# Side-chain swaps in a minibinder against a Thermoleophilia monooxygenase

A proline, flanked by an aspartate and a second proline, marked the binding site on this target, an antibiotic biosynthesis monooxygenase from Thermoleophilia.

Target sequence: MAETVVVAVFNTKEGKEEALAEGLRNATEQTHKEEGCLLYALHRDVQEPTRFALIERWRSREDLDAHLQQPYITALGEIAGEILADPPQVHIMEPAPAGDAAKGALSGS

Starting design, a helical minibinder of 79 residues: YSEEEIKRFREENAEEVKRRFYKKMKKKNPEMMEGLAKREGIEDEEDRIEVAGERMIDTFIGFKTMRKVVEDLIEERNQ

The predicted pose of the binder on its target:
Amino acid sequence: MAETVVVAVFNTKEGKEEALAEGLRNATEQTHKEEGCLLYALHRDVQEPTRFALIERWRSREDLDAHLQQPYITALGEIAGEILADPPQVHIMEPAPAGDAAKGALSGS
Amino acid sequence: YSEEEIKRFREENAEEVKRRFYKKMKKKNPEMMEGLAKREGIEDEEDRIEVAGERMIDTFIGFKTMRKVVEDLIEERNQ
Repeated sequence: MAETVVVAVFNTKEGKEEALAEGLRNATEQTHKEEGCLLYALHRDVQEPTRFALIERWRSREDLDAHLQQPYITALGEIAGEILADPPQVHIMEPAPAGDAAKGALSGS
Repeated sequence: YSEEEIKRFREENAEEVKRRFYKKMKKKNPEMMEGLAKREGIEDEEDRIEVAGERMIDTFIGFKTMRKVVEDLIEERNQ
């Protein structure tokens, strides 16, 4: 069906930055193996070291839901209370294209 | 239960699912739930329940708990 985009922002507890970085790096490596994953890109805030972001593209909403059930994702969820100051801010979105198609799209397939 | 059954039940029973989801999350991760309330500036219990359901169910932290809530409710109503 329609492509699903996710923007997720994470805020760690003070001093837990590297723990989250490690957990998200491992999740990223596994997630890139999922057929439904078109993009899963980890970012760190340049001014706030406790803030991270994922920018994701999924082939379908169903593929995103399957991703949320993967054991490496649920395992990360089980330890998140020790690492995160609050729940991730997650926005499930669809593309809203404008301007030059190449510059207005997230990275290509 | 199939993904379709979970989604349908969740949609048809949204208020109860959100209430039970919030209760489970508060027991499991009380500091995180208070963090959400503080970030969003909410004090009212009903608003906390609604926001948690809207913001957390379809995330890596909430999805498993949501499924458990739905499965439990289905089992309760089959008795």

All structures and effects on binding were computed rather than measured, reflecting how a model judged the interface. Each round began from the running best, initially the starting design.

## Round 1: F60->V and F63->W

Binder loop residue F60 lay against target F10, I73, L76, G77, A80 and P88, while F63, in binder helix 4, met target D65, L68 and Q69. With both swaps, predicted affinity decreased. V60 reached only target I73 and L76, and W63 lost target D65. Valine may have been too short for this hydrophobic patch, though neither swap was tried alone.

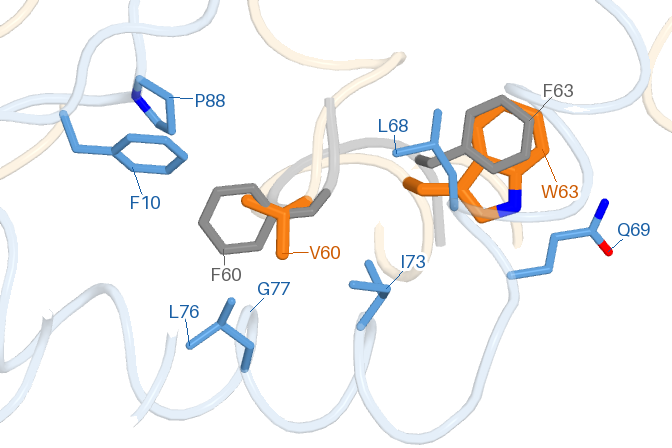
F60->V and F63->W, with old side chains gray, new ones orange and target residues, including F10, L68 and L76, blue. Only one of the repeated predictions is pictured each time, with dashes for its possible hydrogen bonds; some don't hold up in repeat predictions, and the text doesn't count them.

## Round 2: I61->V

Binder loop residue I61 touched target A80 and P88. Trimming it was expected to help, and V61 joined the running best. Valine kept target P88 but not A80, and binder K64 gained target T74. A smaller side chain perhaps let neighboring residues settle closer.

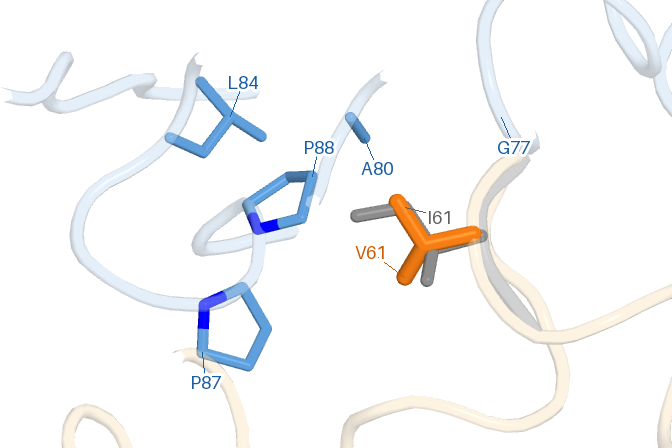
I61->V beside target A80, P87 and P88.

## Round 3: G35->N and L36->Q

In binder helix 2, G35 grazed target A85 and D86, and L36 rested on target P87. The variant was less likely to bind, by the model. N35 hydrogen-bonded to the backbone of target A85 and Q36 retained target P87, but binder E31 lost its salt bridge to target K13, and binder M32 left target A80 and L84. These losses apparently outweighed gains nearby.

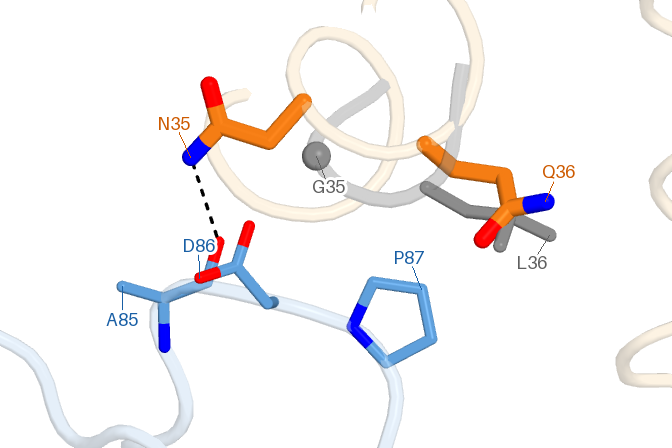
G35->N and L36->Q near target A85, D86 and P87.

## Round 4: E3->Q and R39->Q

E3, in binder helix 1, only brushed target Q69. R39, in helix 2, formed a salt bridge with target D86, touched target Q89 and hydrogen-bonded to the backbone of target P87. The pair was expected to hurt. Q3 found target A66 and the E62 backbone, but Q39 scarcely reached the target, suggesting that arginine's length and charge mattered.

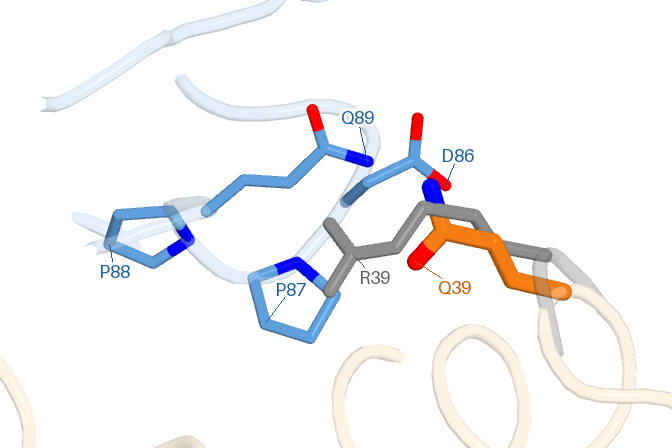
R39->Q with target D86, P87 and Q89.

## Round 5: E31->R and T59->I

E31, in binder helix 2, paired with target K13, and binder loop residue T59 touched target V90. Predicted affinity decreased sharply. I59 kept that contact, but R31 put a positive charge near target K13, a plausible source of repulsion. Binder D58 also lost its salt bridge to target R61.

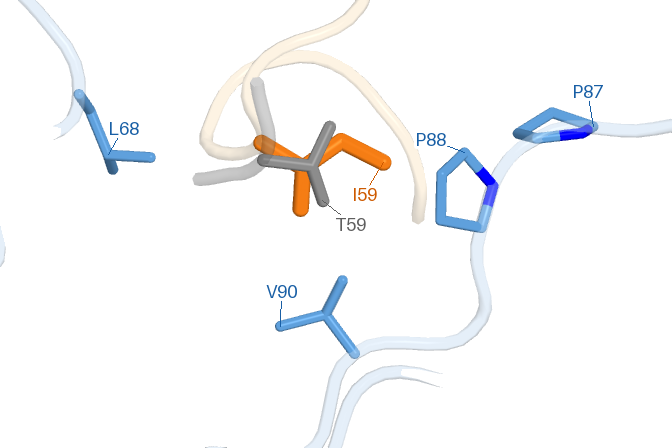
T59->I near target P88 and V90.

## Round 6: K7->H and R39->Q

K7, in binder helix 1, had no lasting target contact, whereas R39 engaged target D86, P87 and Q89. By the model, these swaps made binding less likely. H7 remained out of contact, and Q39 touched target D86 without the salt bridge or backbone hydrogen bond. A second setback involving Q39 pointed to the missing arginine.

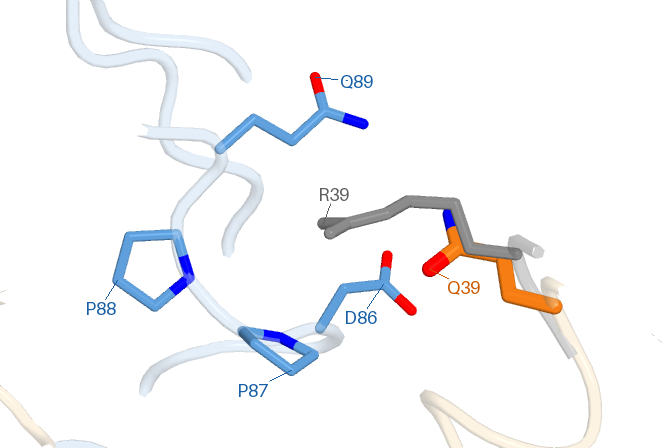
R39->Q alongside target residues D86 through Q89.

## Round 7: R39->Y and R67->K

Binder R39 paired with target D86, and R67, in binder helix 4, hydrogen-bonded to target Q69. Replacing both was expected to hurt badly. K67 preserved its hydrogen bond, while Y39 kept only target Q89, and binder M32 lost target D86. Position 39 seemed the likelier cause, since a neutral ring cannot form a salt bridge.

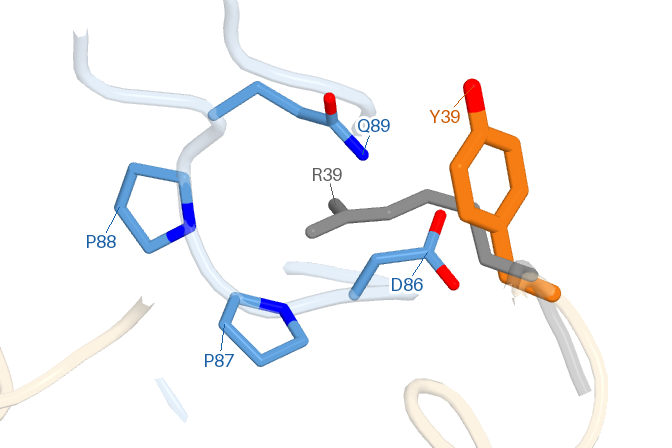
R39->Y beside target D86 and Q89.

## Round 8: D58->Y and R67->L

Binder loop residue D58 formed a salt bridge with target R61 but sat near the negative target D65. Binder R67 bonded to target Q69. Predicted affinity stayed about level, and the swaps were not kept. Y58 hydrogen-bonded to target R61 and lay against target L68 and I92, while L67 touched target Q69 without a hydrogen bond. Gains and losses may have canceled.

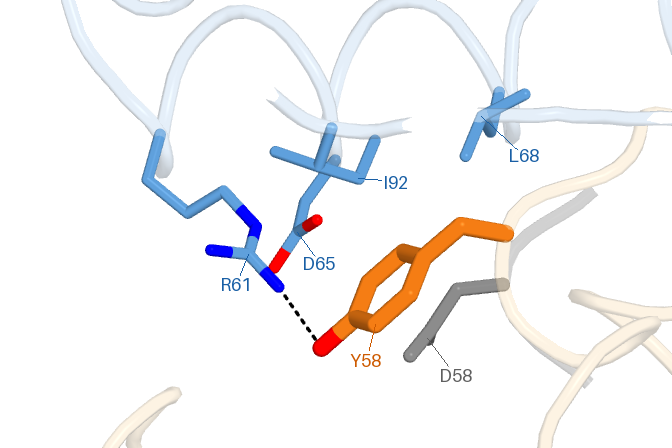
D58->Y among target R61, D65, L68 and I92.

## Round 9: G35->I and F63->R

Binder G35 made glancing contact with target A85 and D86, and binder F63 covered target D65, L68 and Q69. This design was far less likely to bind, by the model. I35 met target D86 and P87, and R63 formed a salt bridge with target D65 but left Q69. Binder K28 and E31 lost their bridges to target E78 and K13, possibly because bulk at position 35 shifted the binder.

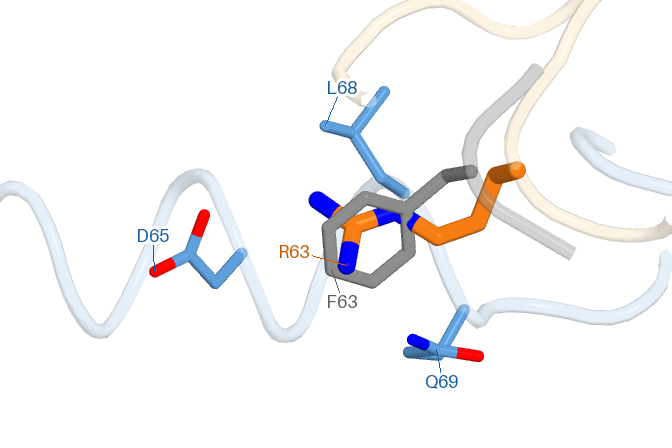
F63->R with target D65, L68 and Q69.

## Round 10: L36->M and T59->N

Binder L36 and T59 rested on target P87 and V90, respectively. Swapping them decreased predicted affinity. Both contacts survived, and N59 added a hydrogen bond to the backbone of target P88. The cost may have arisen in binder helix 4, where F63 lost target D65 and R67 lost target Q69.

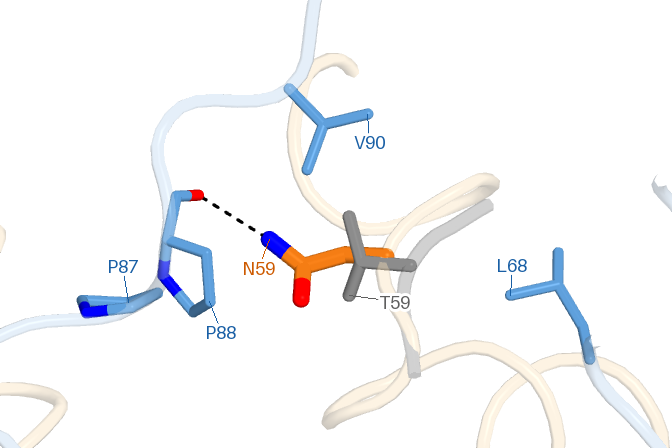
T59->N next to target P88 and V90.

## Round 11: R39->E and F60->L

Binder R39 offset the charge of target D86, while binder F60 occupied the hydrophobic patch around target F10. Together, the swaps were expected to hurt. L60 retained the ring's contacts except target A80, but E39 placed an acid beside target D86, making repulsion the more probable explanation.

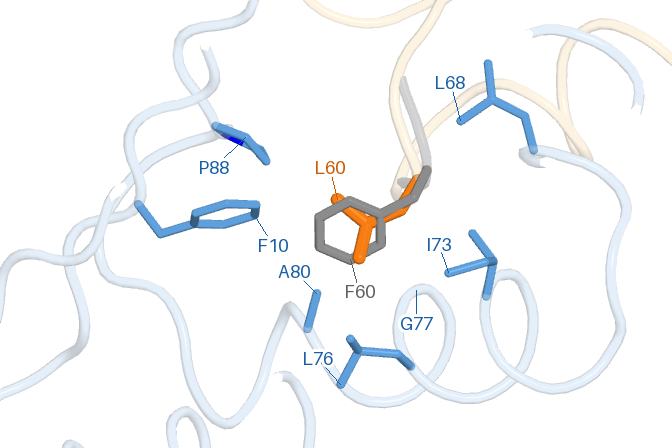
F60->L among target F10, L76, G77 and A80.

## Round 12: N29->F and R48->K

Binder loop residue N29 skimmed target G81, and R48, in binder helix 3, made no consistent contact. Predicted affinity increased, so both swaps entered the running best. F29 settled against target G81, while K48 stayed off the interface. Glycine leaves a helix surface open to a flat ring, a likely explanation, although F29 was not tested alone.

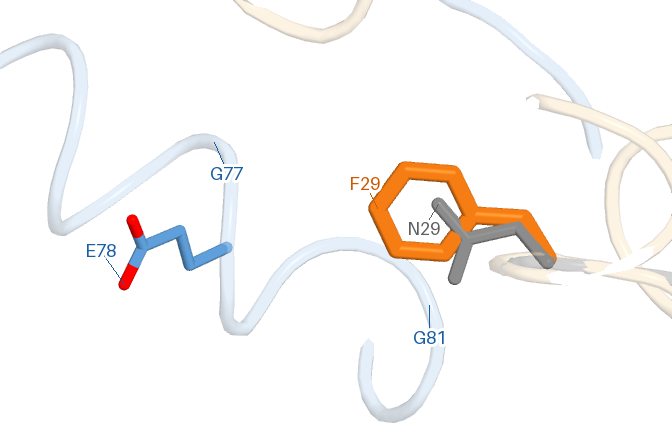
N29->F near target G77, E78 and G81.

## Round 13: T59->S and F60->I

Binder T59 touched target V90, and binder F60 contacted target F10, L76, G77, A80 and P88. The new design was more likely to bind, by the model, and became the running best. S59 met target P88, and I60 touched target F10, I73, L76 and G77. Binder F29 also gained target E78 and E82. The slimmer loop may have seated better while still reaching target F10, which V60 had missed.

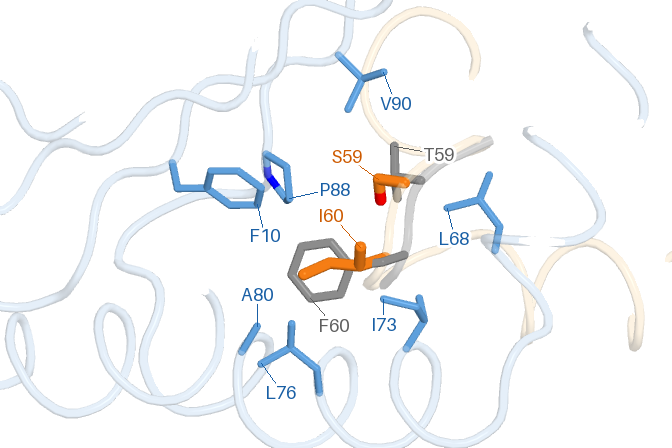
T59->S and F60->I with target F10, I73, L76, P88 and V90.

## Round 14: E31->D and L73->Y

Binder E31 formed its salt bridge with target K13, while L73, in binder helix 4, had no stable partner on the target. The combination decreased predicted affinity. D31 kept the bridge and Y73 stayed out of contact, so their own contacts did not explain it. Elsewhere, binder M32 lost target L84, and binder R55 lost a backbone hydrogen bond with target V90.

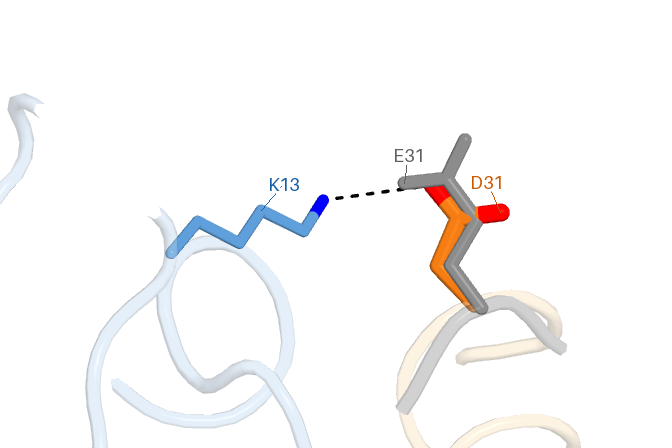
E31->D beside target K13.

## Round 15: M32->I and M56->F

M32, in binder helix 2, spanned target G81, L84, D86 and P87, and M56, in binder helix 3, touched target P87. These replacements were expected to hurt. I32 kept the same partners and F56 added target P88, though binder V61 lost target G77. Flexible methionines perhaps fitted this surface better, but the contacts gave no clear reason.

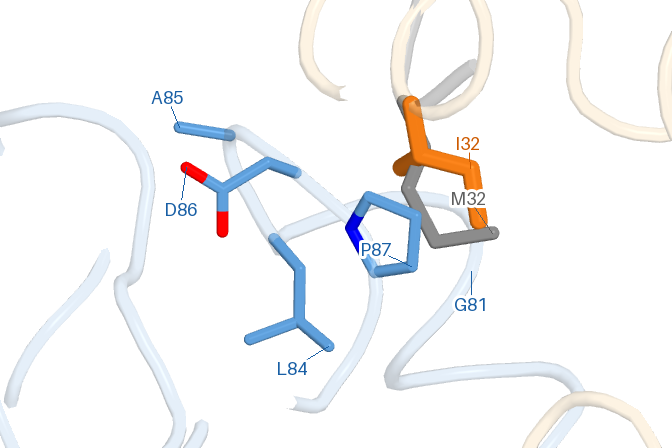
M32->I near target G81, L84, D86 and P87.

## Round 16: D44->S and F63->Y

Binder loop residue D44 had no regular target contact, and binder F63 lay against target D65, L68 and Q69. Predicted affinity was essentially unchanged, and the running best stood. S44 made no steady contact and Y63 kept the same partners, suggesting room for the added hydroxyl but little use for it.

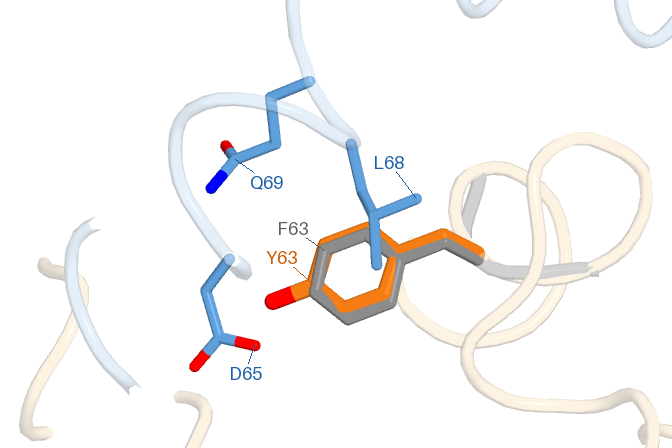
F63->Y alongside target D65, L68 and Q69.

## The final design

The overall best came from round 13 and carried N29->F, R48->K, T59->S, F60->I and I61->V. Its interface was modelled with confidence, and its predicted affinity was far above that of the starting design.

Final sequence: YSEEEIKRFREENAEEVKRRFYKKMKKKFPEMMEGLAKREGIEDEEDKIEVAGERMIDSIVGFKTMRKVVEDLIEERNQ

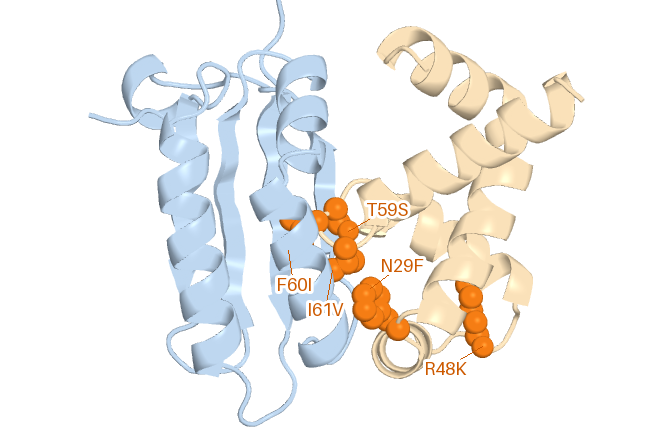
The whole final complex, with the target pale blue, the binder pale orange and side chains changed from the start as orange spheres.

## What this target wanted from a binder

Most swaps came in pairs, so preferences at single positions remained largely inferences. The predictions favored a compact binder loop, with serine at 59, isoleucine at 60 reaching target F10, and valine at 61 against target P88. They also favored aromatic rings at binder position 29, over target G81, and at 63, where phenylalanine or tyrosine covered target L68. Binder M32, L36 and M56 supplied nonpolar contacts around target P87.

Around this core, the predictions favored complementary charges, most consistently binder R39 with target D86, alongside binder E31 with target K13 and binder K28 with target E78.

They argued against replacing binder R39, placing like charges beside target K13 or D86, enlarging binder G35, and accepting a new polar contact at the expense of established contacts elsewhere.